Side-chain substitutions in a nanobody against HPr

The starting design is a 122-residue nanobody modelled against the phosphocarrier protein HPr from Clostridia, with all three of its CDR loops touching the target. The structures, and every change in binding described here, come from a computational model that assesses predicted interfaces, not from measurement.

Target sequence: MVSKVVKVVNAEGLHMRPAGIVAKAAKDHPECEIMMKANGKDIKAKAVMQIMAAGIKKDTEVEIIVTGENEQAVLDEFVKMFEDGFGE

Starting nanobody: EVKLVESGGGLVQPGGSLRLSCAASGFTSRIQIMAWYRQTPGKQRDLVADILSNGITDYGDSVKGRFTISRDNTKNTVYLQMNSLKPEDTAVYYCTAVTRLGPHQGNVEQSWGQGTQVTVSS

In silico complex, binder last:
Amino acid sequence: MVSKVVKVVNAEGLHMRPAGIVAKAAKDHPECEIMMKANGKDIKAKAVMQIMAAGIKKDTEVEIIVTGENEQAVLDEFVKMFEDGFGE
Amino acid sequence: EVKLVESGGGLVQPGGSLRLSCAASGFTSRIQIMAWYRQTPGKQRDLVADILSNGITDYGDSVKGRFTISRDNTKNTVYLQMNSLKPEDTAVYYCTAVTRLGPHQGNVEQSWGQGTQVTVSS
Repeated sequence: MVSKVVKVVNAEGLHMRPAGIVAKAAKDHPECEIMMKANGKDIKAKAVMQIMAAGIKKDTEVEIIVTGENEQAVLDEFVKMFEDGFGE
Repeated sequence: EVKLVESGGGLVQPGGSLRLSCAASGFTSRIQIMAWYRQTPGKQRDLVADILSNGITDYGDSVKGRFTISRDNTKNTVYLQMNSLKPEDTAVYYCTAVTRLGPHQGNVEQSWGQGTQVTVSS
């Protein structure tokens, strides 16, 4: 299990577009459990509905937690997506 | 606030079909995603299907290829077409929506309908 805290840089937070990108990326790693902690909530990264319901806004700290095969590489992928602002 | 009303549930034979409807009312212009979940007694609610406001859909593994979620934008209504129904699909089906509460903030509200019973039995 590895984790890292990232800060959301998107002006509109993790709205529909970045939330969908997170969920899709999480589904591409079926051998990993990918969880997020934000706003006092535990979020399954592959569940777009949970991400949207969490109300994650700009500057929210999100702890990304990956457990499984190649967990460090998967964590690094997600950290880069957040740091890049999902291309926004 | 957003109010959700499900309809279309009922009793159907295995192999049959049903179409569920979820009508949204209230401040619907800010709905970001709508979904169907289902629940059997003693179990957690499971995702059946969701649809984002941009039209992207997703399905639970057990219903892929059999169920179709769709939306009528003119009526703020989401449908679940359920084909090839199995006894395992028996559950209470709930509609839910996530609504954005402000133009520039991640403030959201999640609303749930009352549920509609689907029973698949001979």

Residues are numbered sequentially along each chain, not by an antibody scheme. The target's helical Met49 lies among the binder's Ile33 and Ala35 (CDR1), Tyr37 (framework), and Thr96 and Val98 (CDR3). Nearby, target Met52 meets binder Gln32, Ile33 and Val98, while target Ala53 meets Val98 and Val108. In CDR2, Leu52 and Asn54 rest on target Met16, and Leu52 also reaches Val48. Binder Asp58 forms a salt bridge with target Lys27, and binder Asn107 hydrogen-bonds to target Lys57. Each mutant is made from the best design so far, called the parent.

The Val98Tyr+His104Gly mutant is built from the starting design and is predicted to be a far weaker binder. In the parent, Val98 touches target Met49, Met52 and Ala53, while His104, also in CDR3, has no steady partner. The mutant cannot be placed reliably on the target. Tyrosine may crowd the patch or glycine may loosen the loop, but their effects cannot be separated.

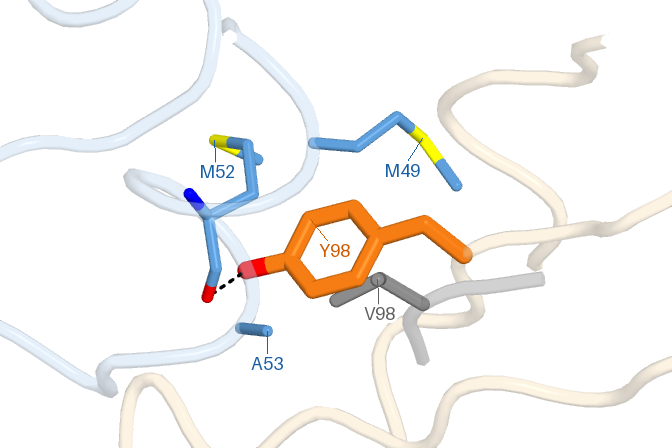
Val98Tyr beside target Met49, Met52 and Ala53, with the old side chain gray, the new one orange and target residues blue. Each close-up shows one of several predicted models, with close polar atoms joined by dashes; the discussion ignores those that don't recur across predictions.

Predicted binding after Ala35Lys+Gln105Leu deteriorates sharply, and no dependable binding geometry emerges. Binder Ala35 sits against target Met49, whereas Gln105 in CDR3 only grazes target Glu12. A long, charged lysine in a nonpolar contact is the likelier culprit, although the leucine may contribute.

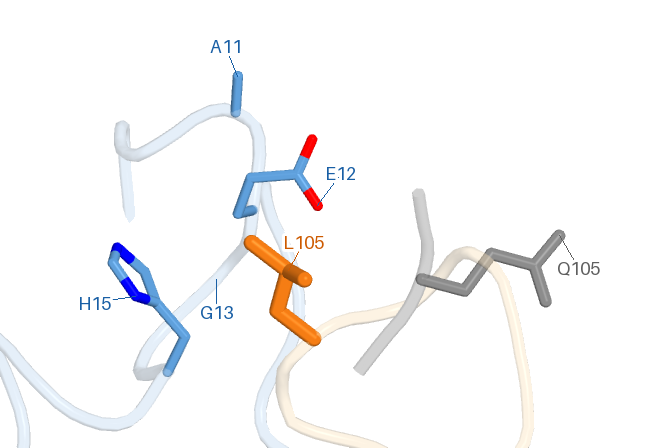
Gln105Leu, laid onto the parent's pose, near target Ala11, Glu12, Gly13 and His15.

Ala35Pro produces much weaker binding in the model, again with the nanobody's placement uncertain. Proline adds no charge beside target Met49, but it restricts the backbone and removes an amide hydrogen, so it may distort the strand that supports this contact.

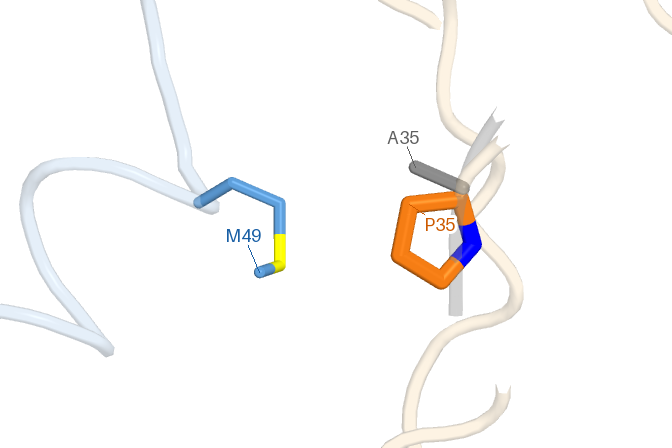
Ala35Pro next to target Met49.

For Gly106Ser, the computed change in binding is an increase. The CDR3 glycine only brushes target Gly55, Ile56 and Lys57. Serine hydrogen-bonds to the backbone of target Glu12 and Ile56 and lies against Lys57. Binder His104 and Gln105 also engage Glu12, though Asn107 loses its bond to Lys57. A small polar side chain appears to fasten CDR3 between two target loops. This mutant becomes the parent.

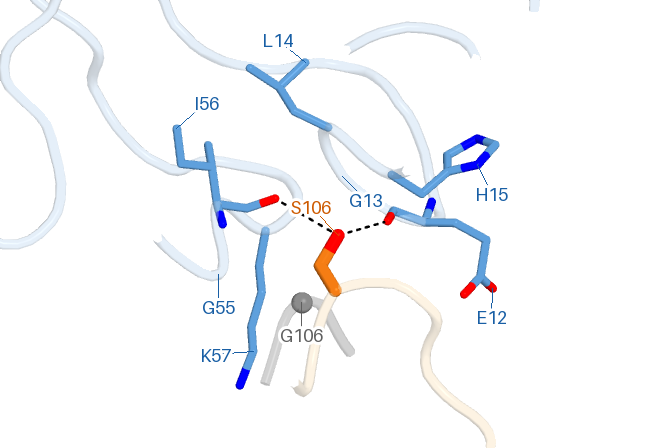
Gly106Ser among target residues including Glu12, Gly55, Ile56 and Lys57.

Given Gln32Tyr+Asp58Glu, predicted binding drops. The tyrosine keeps the contact with target Met52 and adds Met16, while the longer glutamate preserves the salt bridge to target Lys27 and also packs against it. These contacts do not explain the loss, and they show that touching more of the target is no guarantee of improvement.

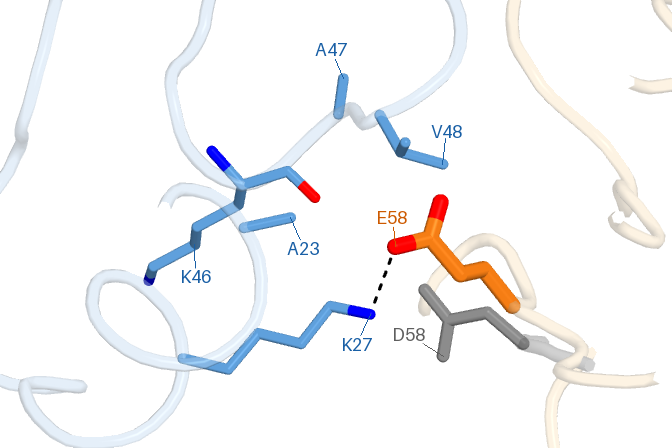
Asp58Glu with target Lys27 and nearby Ala23, Lys46, Ala47 and Val48.

Built from the same parent, Val98Leu+Ser106Asp is the weaker binder in the prediction. Leucine adds target Met52 to the Met49 and Ala53 that valine touches in this parent. Aspartate gains a salt bridge to target Lys57, but gives up serine's bonds to the target backbone and brings a negative charge close to Glu12. That trade may be unfavorable, though the larger leucine could share the blame.

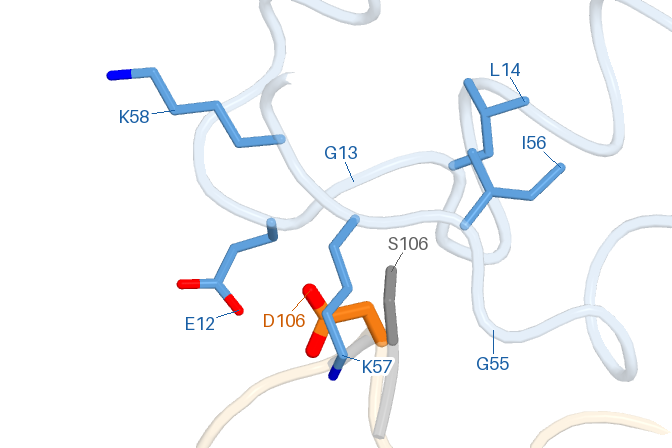
Ser106Asp among target residues including Glu12, Ile56 and Lys57.

Modelled binding after Gln110Trp deteriorates greatly. This CDR3 glutamine skims target Met49 and Ala53, and tryptophan presses against both as well as Gln50. However, binder Ser106 loses both bonds to the target backbone, and His104 leaves target Glu12. The bulky ring seems to gain its packing by displacing the rest of the loop.

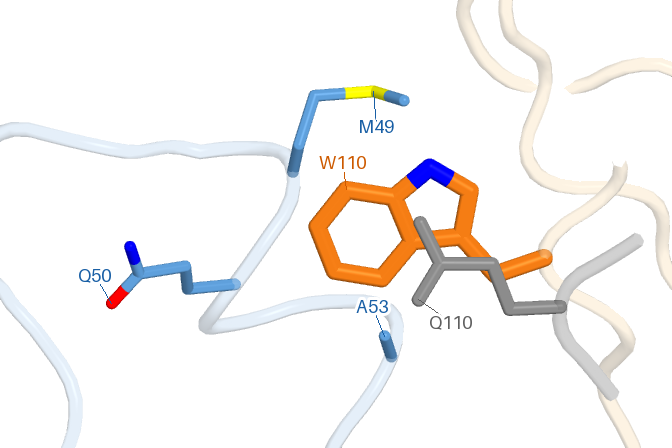
Gln110Trp beside target Met49, Gln50 and Ala53.

Met34Thr+Leu52Met produces tighter predicted binding. Position 34 in CDR1 has no steady target contact with either side chain. In CDR2, the binder's new Met52 stays on target Met16 but lacks leucine's contact with Val48. A flexible methionine might fit better, or threonine might act through the fold, but the contacts leave the cause open. Both substitutions pass into the new parent.

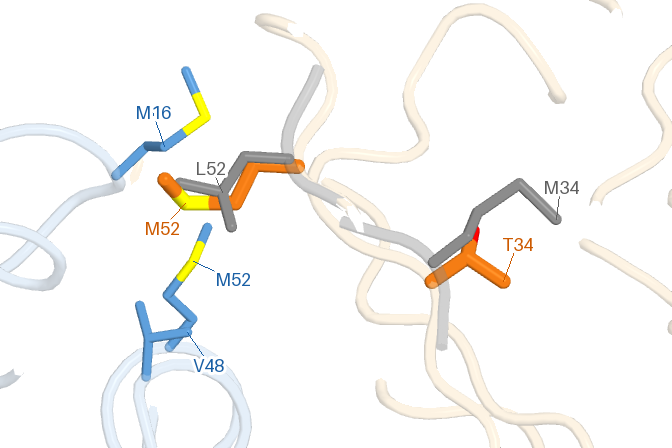
Met34Thr+Leu52Met with the target's Met16, Val48 and Met52.

For Asn107Asp, the model finds essentially no change in binding. Asparagine in this parent makes only glancing contact with target Lys57, and so does aspartate. An opposite charge nearby does not automatically make a salt bridge, and the parent is retained.

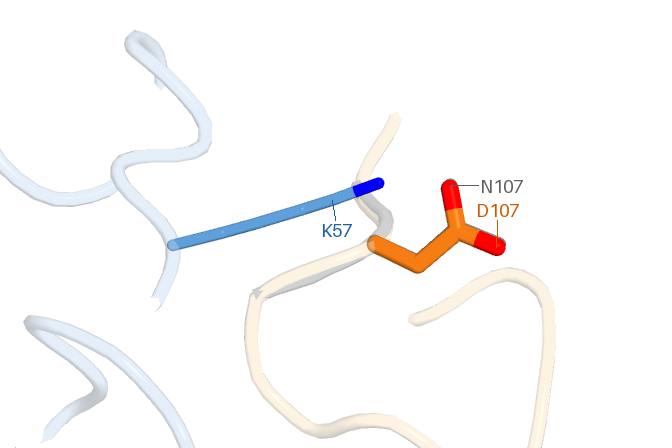
Asn107Asp near target Lys57.

With Thr28Val+Asn107Asp, expected binding stays about level. Neither threonine nor the similarly sized valine at this CDR1 position has a steady target partner, and Asp107 again only skirts target Lys57. The parent is unchanged.

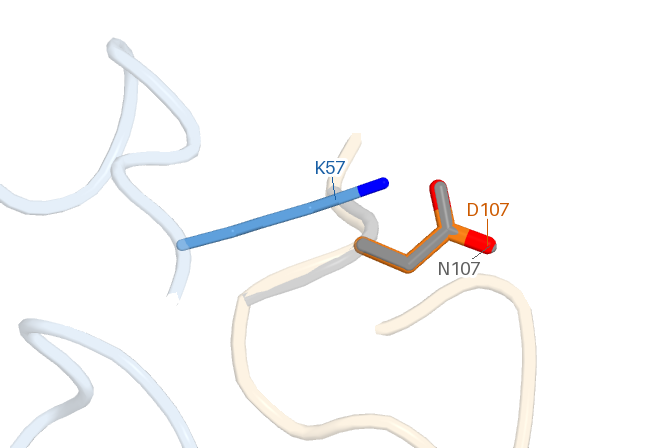
The Asn107Asp substitution of this pair, with target Lys57.

The Val98Met+Ser106Phe mutant is predicted to bind far more weakly than the parent. Methionine, like leucine before it, adds contact with target Met52. Phenylalanine leans on target Glu12 but has no hydroxyl to replace serine's hydrogen bonds. Binder His104 and Gln105 stop packing against Glu12, and Val108 shifts from target Ala53 to Met52. Together, the larger side chains appear to rearrange CDR3.

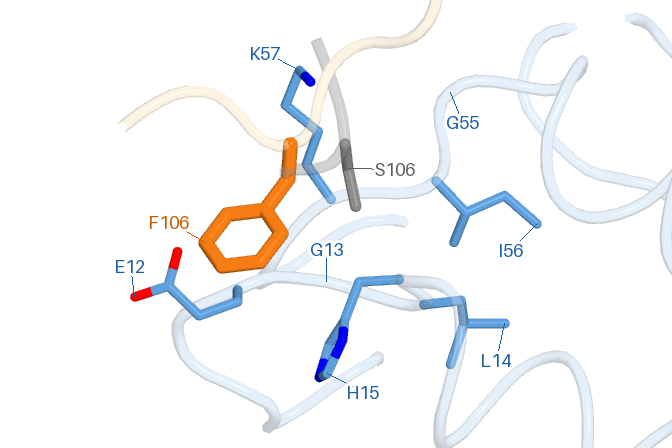
Ser106Phe among target residues including Glu12, His15, Ile56 and Lys57.

After Ile33Arg+His104Asn, computed binding deteriorates severely, and the model settles on no trustworthy arrangement. In the parent, Ile33 lies against target Met49 and Met52, while His104 bonds to the backbone of target Ala11 and touches Glu12 and Lys57. Arginine puts a charge into the methionine patch and asparagine removes the histidine ring, so either could be damaging.

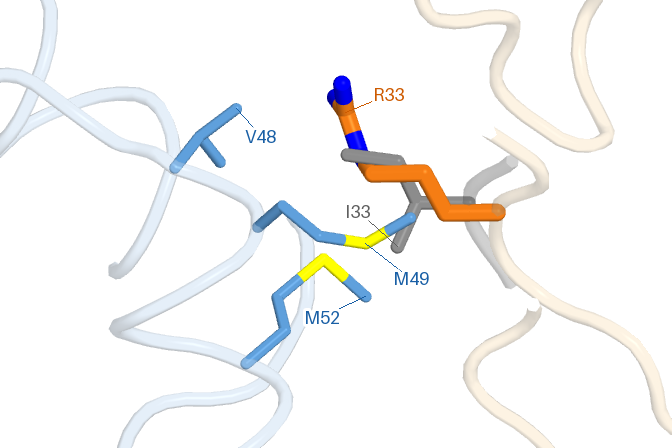
Ile33Arg beside target Val48, Met49 and Met52.

Gln105Asp+Val108Leu produces much weaker modelled binding. The parent's Gln105 rests on target Glu12 and His15 and bonds to Glu12 through its backbone. The shorter aspartate hardly reaches Glu12, whose charge may repel it. Leu108 meets target Met52 in place of Ala53. Binder Ser106 loses both bonds to the target backbone, and new contacts elsewhere with target Val48 and Lys57 evidently do not compensate.

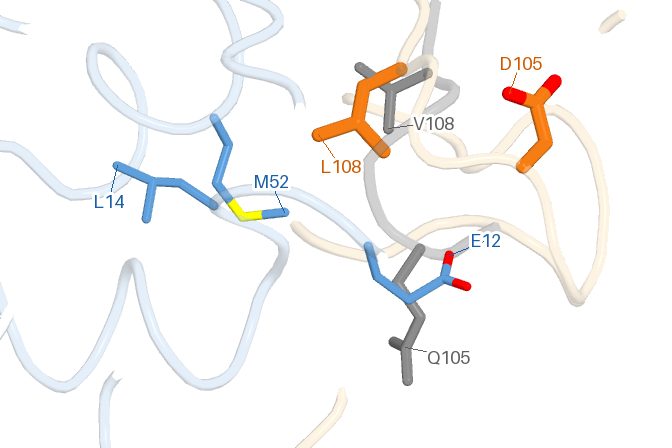
Gln105Asp+Val108Leu with target Glu12, Leu14 and Met52, the parent laid onto the mutant's pose.

For Leu101Val+Asn107Asp, the predicted change in binding is an increase. Position 101 in CDR3 has no steady target contact before or after, yet Asp107 now forms a salt bridge with target Lys57. Binder His104 gains a hydrogen bond to target Glu12, and Ser106 trades its bond to Ile56 for a backbone-to-backbone bond with Glu12. Because Asn107Asp alone makes little difference to the same parent, valine appears to matter, perhaps by adjusting the loop's shape. Whether it would help without aspartate is untested. The pair is carried forward as the new parent.

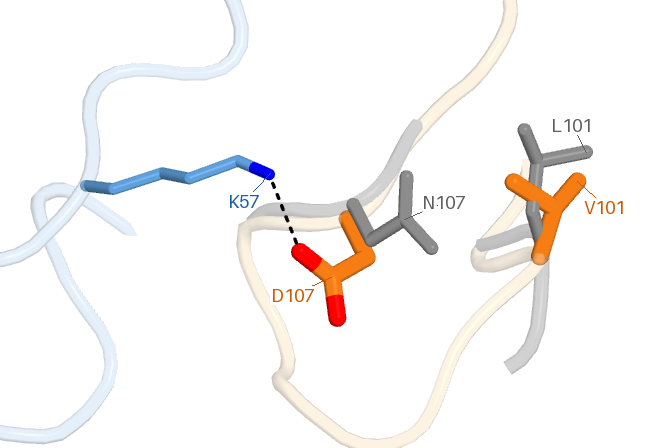
Leu101Val+Asn107Asp with target Lys57.

Given His104Asp, predicted binding drops steeply. Histidine both hydrogen-bonds to and lies against target Glu12, whereas aspartate holds no steady contact. Neighboring binder Gln105 also loses its hold on target Glu12 and His15. Repulsion between the two carboxylates is a plausible cause, alongside the loss of the ring.

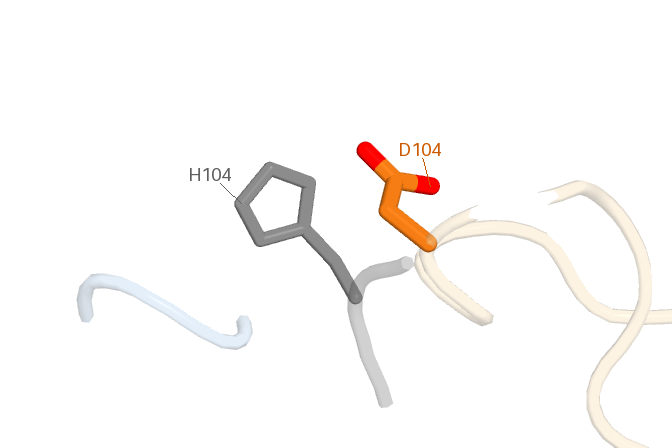
His104Asp, with the parent laid onto the mutant's pose and no target residue close enough to be drawn.

The Met52Phe+Asn54Asp mutant, altered in CDR2, is expected to be a weaker binder than the parent. Phenylalanine keeps target Met16 and adds Val48, but aspartate retains little of asparagine's contact with Met16, and binder His104 stops packing against target Glu12. A charge beside methionine or a rigid ring in place of a flexible chain could each be responsible.

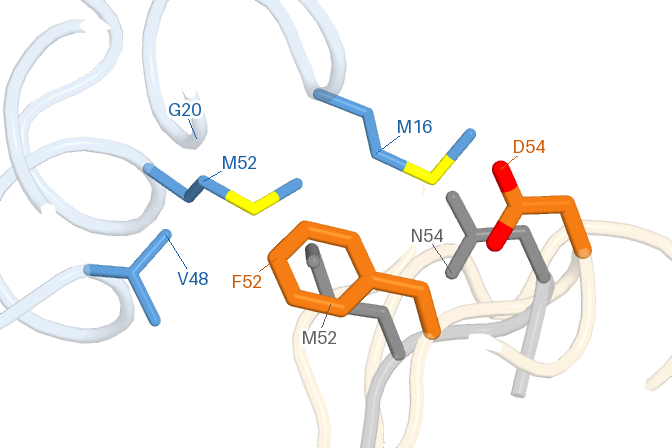
Met52Phe+Asn54Asp with the target's Met16, Gly20, Val48 and Met52.

Computed binding after Ser106Gln deteriorates. Glutamine spreads across target Gly13, Leu14, His15, Gly55 and Ile56 and bonds to the backbone of target Met52. Serine's bonds to Glu12 are gone, as is the packing of binder His104 there. Polarity alone seems insufficient at this position, where the side chain probably also needs to be short.

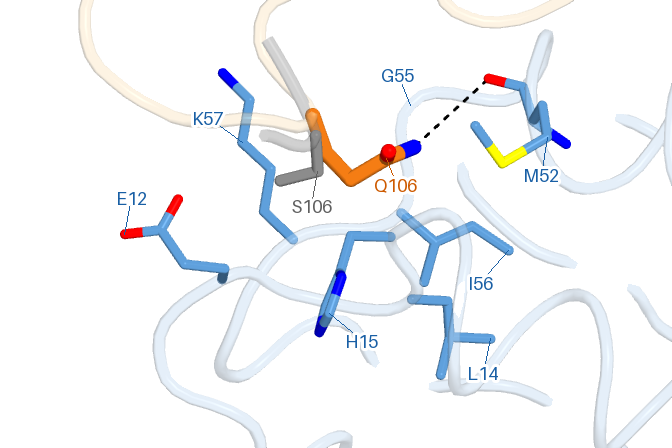
Ser106Gln among target residues including Glu12, His15, Met52 and Ile56.

Asn54Pro+Asp107Gly produces far weaker binding in the prediction. Proline loses the contact with target Met16, and glycine cannot form the salt bridge to target Lys57. Binder His104 and Gln105 lose their hydrogen bonds to target Glu12, despite new packing elsewhere on Met16, Val48 and Gly55. Both substitutions remove a contact and alter backbone flexibility, so neither can be singled out.

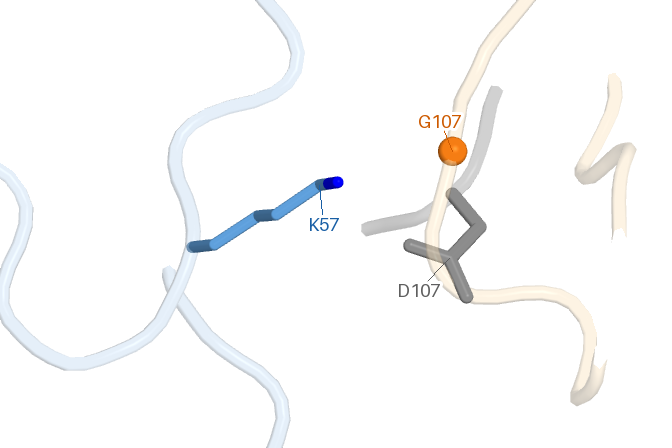
Asp107Gly near target Lys57.

The best design overall is Met34Thr+Leu52Met+Leu101Val+Gly106Ser+Asn107Asp. It is predicted to bind far better than the starting design, and its interface is modelled with confidence.

Final nanobody: EVKLVESGGGLVQPGGSLRLSCAASGFTSRIQITAWYRQTPGKQRDLVADIMSNGITDYGDSVKGRFTISRDNTKNTVYLQMNSLKPEDTAVYYCTAVTRVGPHQSDVEQSWGQGTQVTVSS

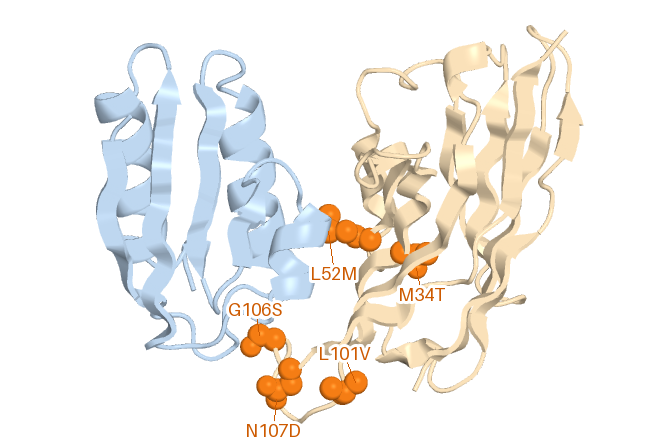
The whole final complex, with the target pale blue, the binder pale orange and the side chains that differ from the start as orange spheres.

The predictions favor a binder that covers the target's Met49, Met52 and Ala53 with closely fitting, uncharged side chains, here Gln32, Ile33, Ala35, Tyr37, Thr96, Val98 and Gln110. They argue against proline at 35 and tryptophan at 110. Positive charge at 33 or 35 and larger residues at 98 also fare poorly, though these appear only in paired substitutions. In CDR2, the favored design places Met52 and Asn54 on target Met16 and pairs Asp58 with target Lys27.

At the target loops bearing Glu12 and Lys57, the predictions favor precise polar contacts from CDR3: histidine at 104, glutamine at 105, a small hydrogen-bonding serine at 106, and aspartate at 107 when accompanied by Val101. Negative charge suits the position facing target Lys57 but is best avoided near Glu12. Above all, the model disfavors extra packing that comes at the cost of CDR3's hydrogen bonds to these loops.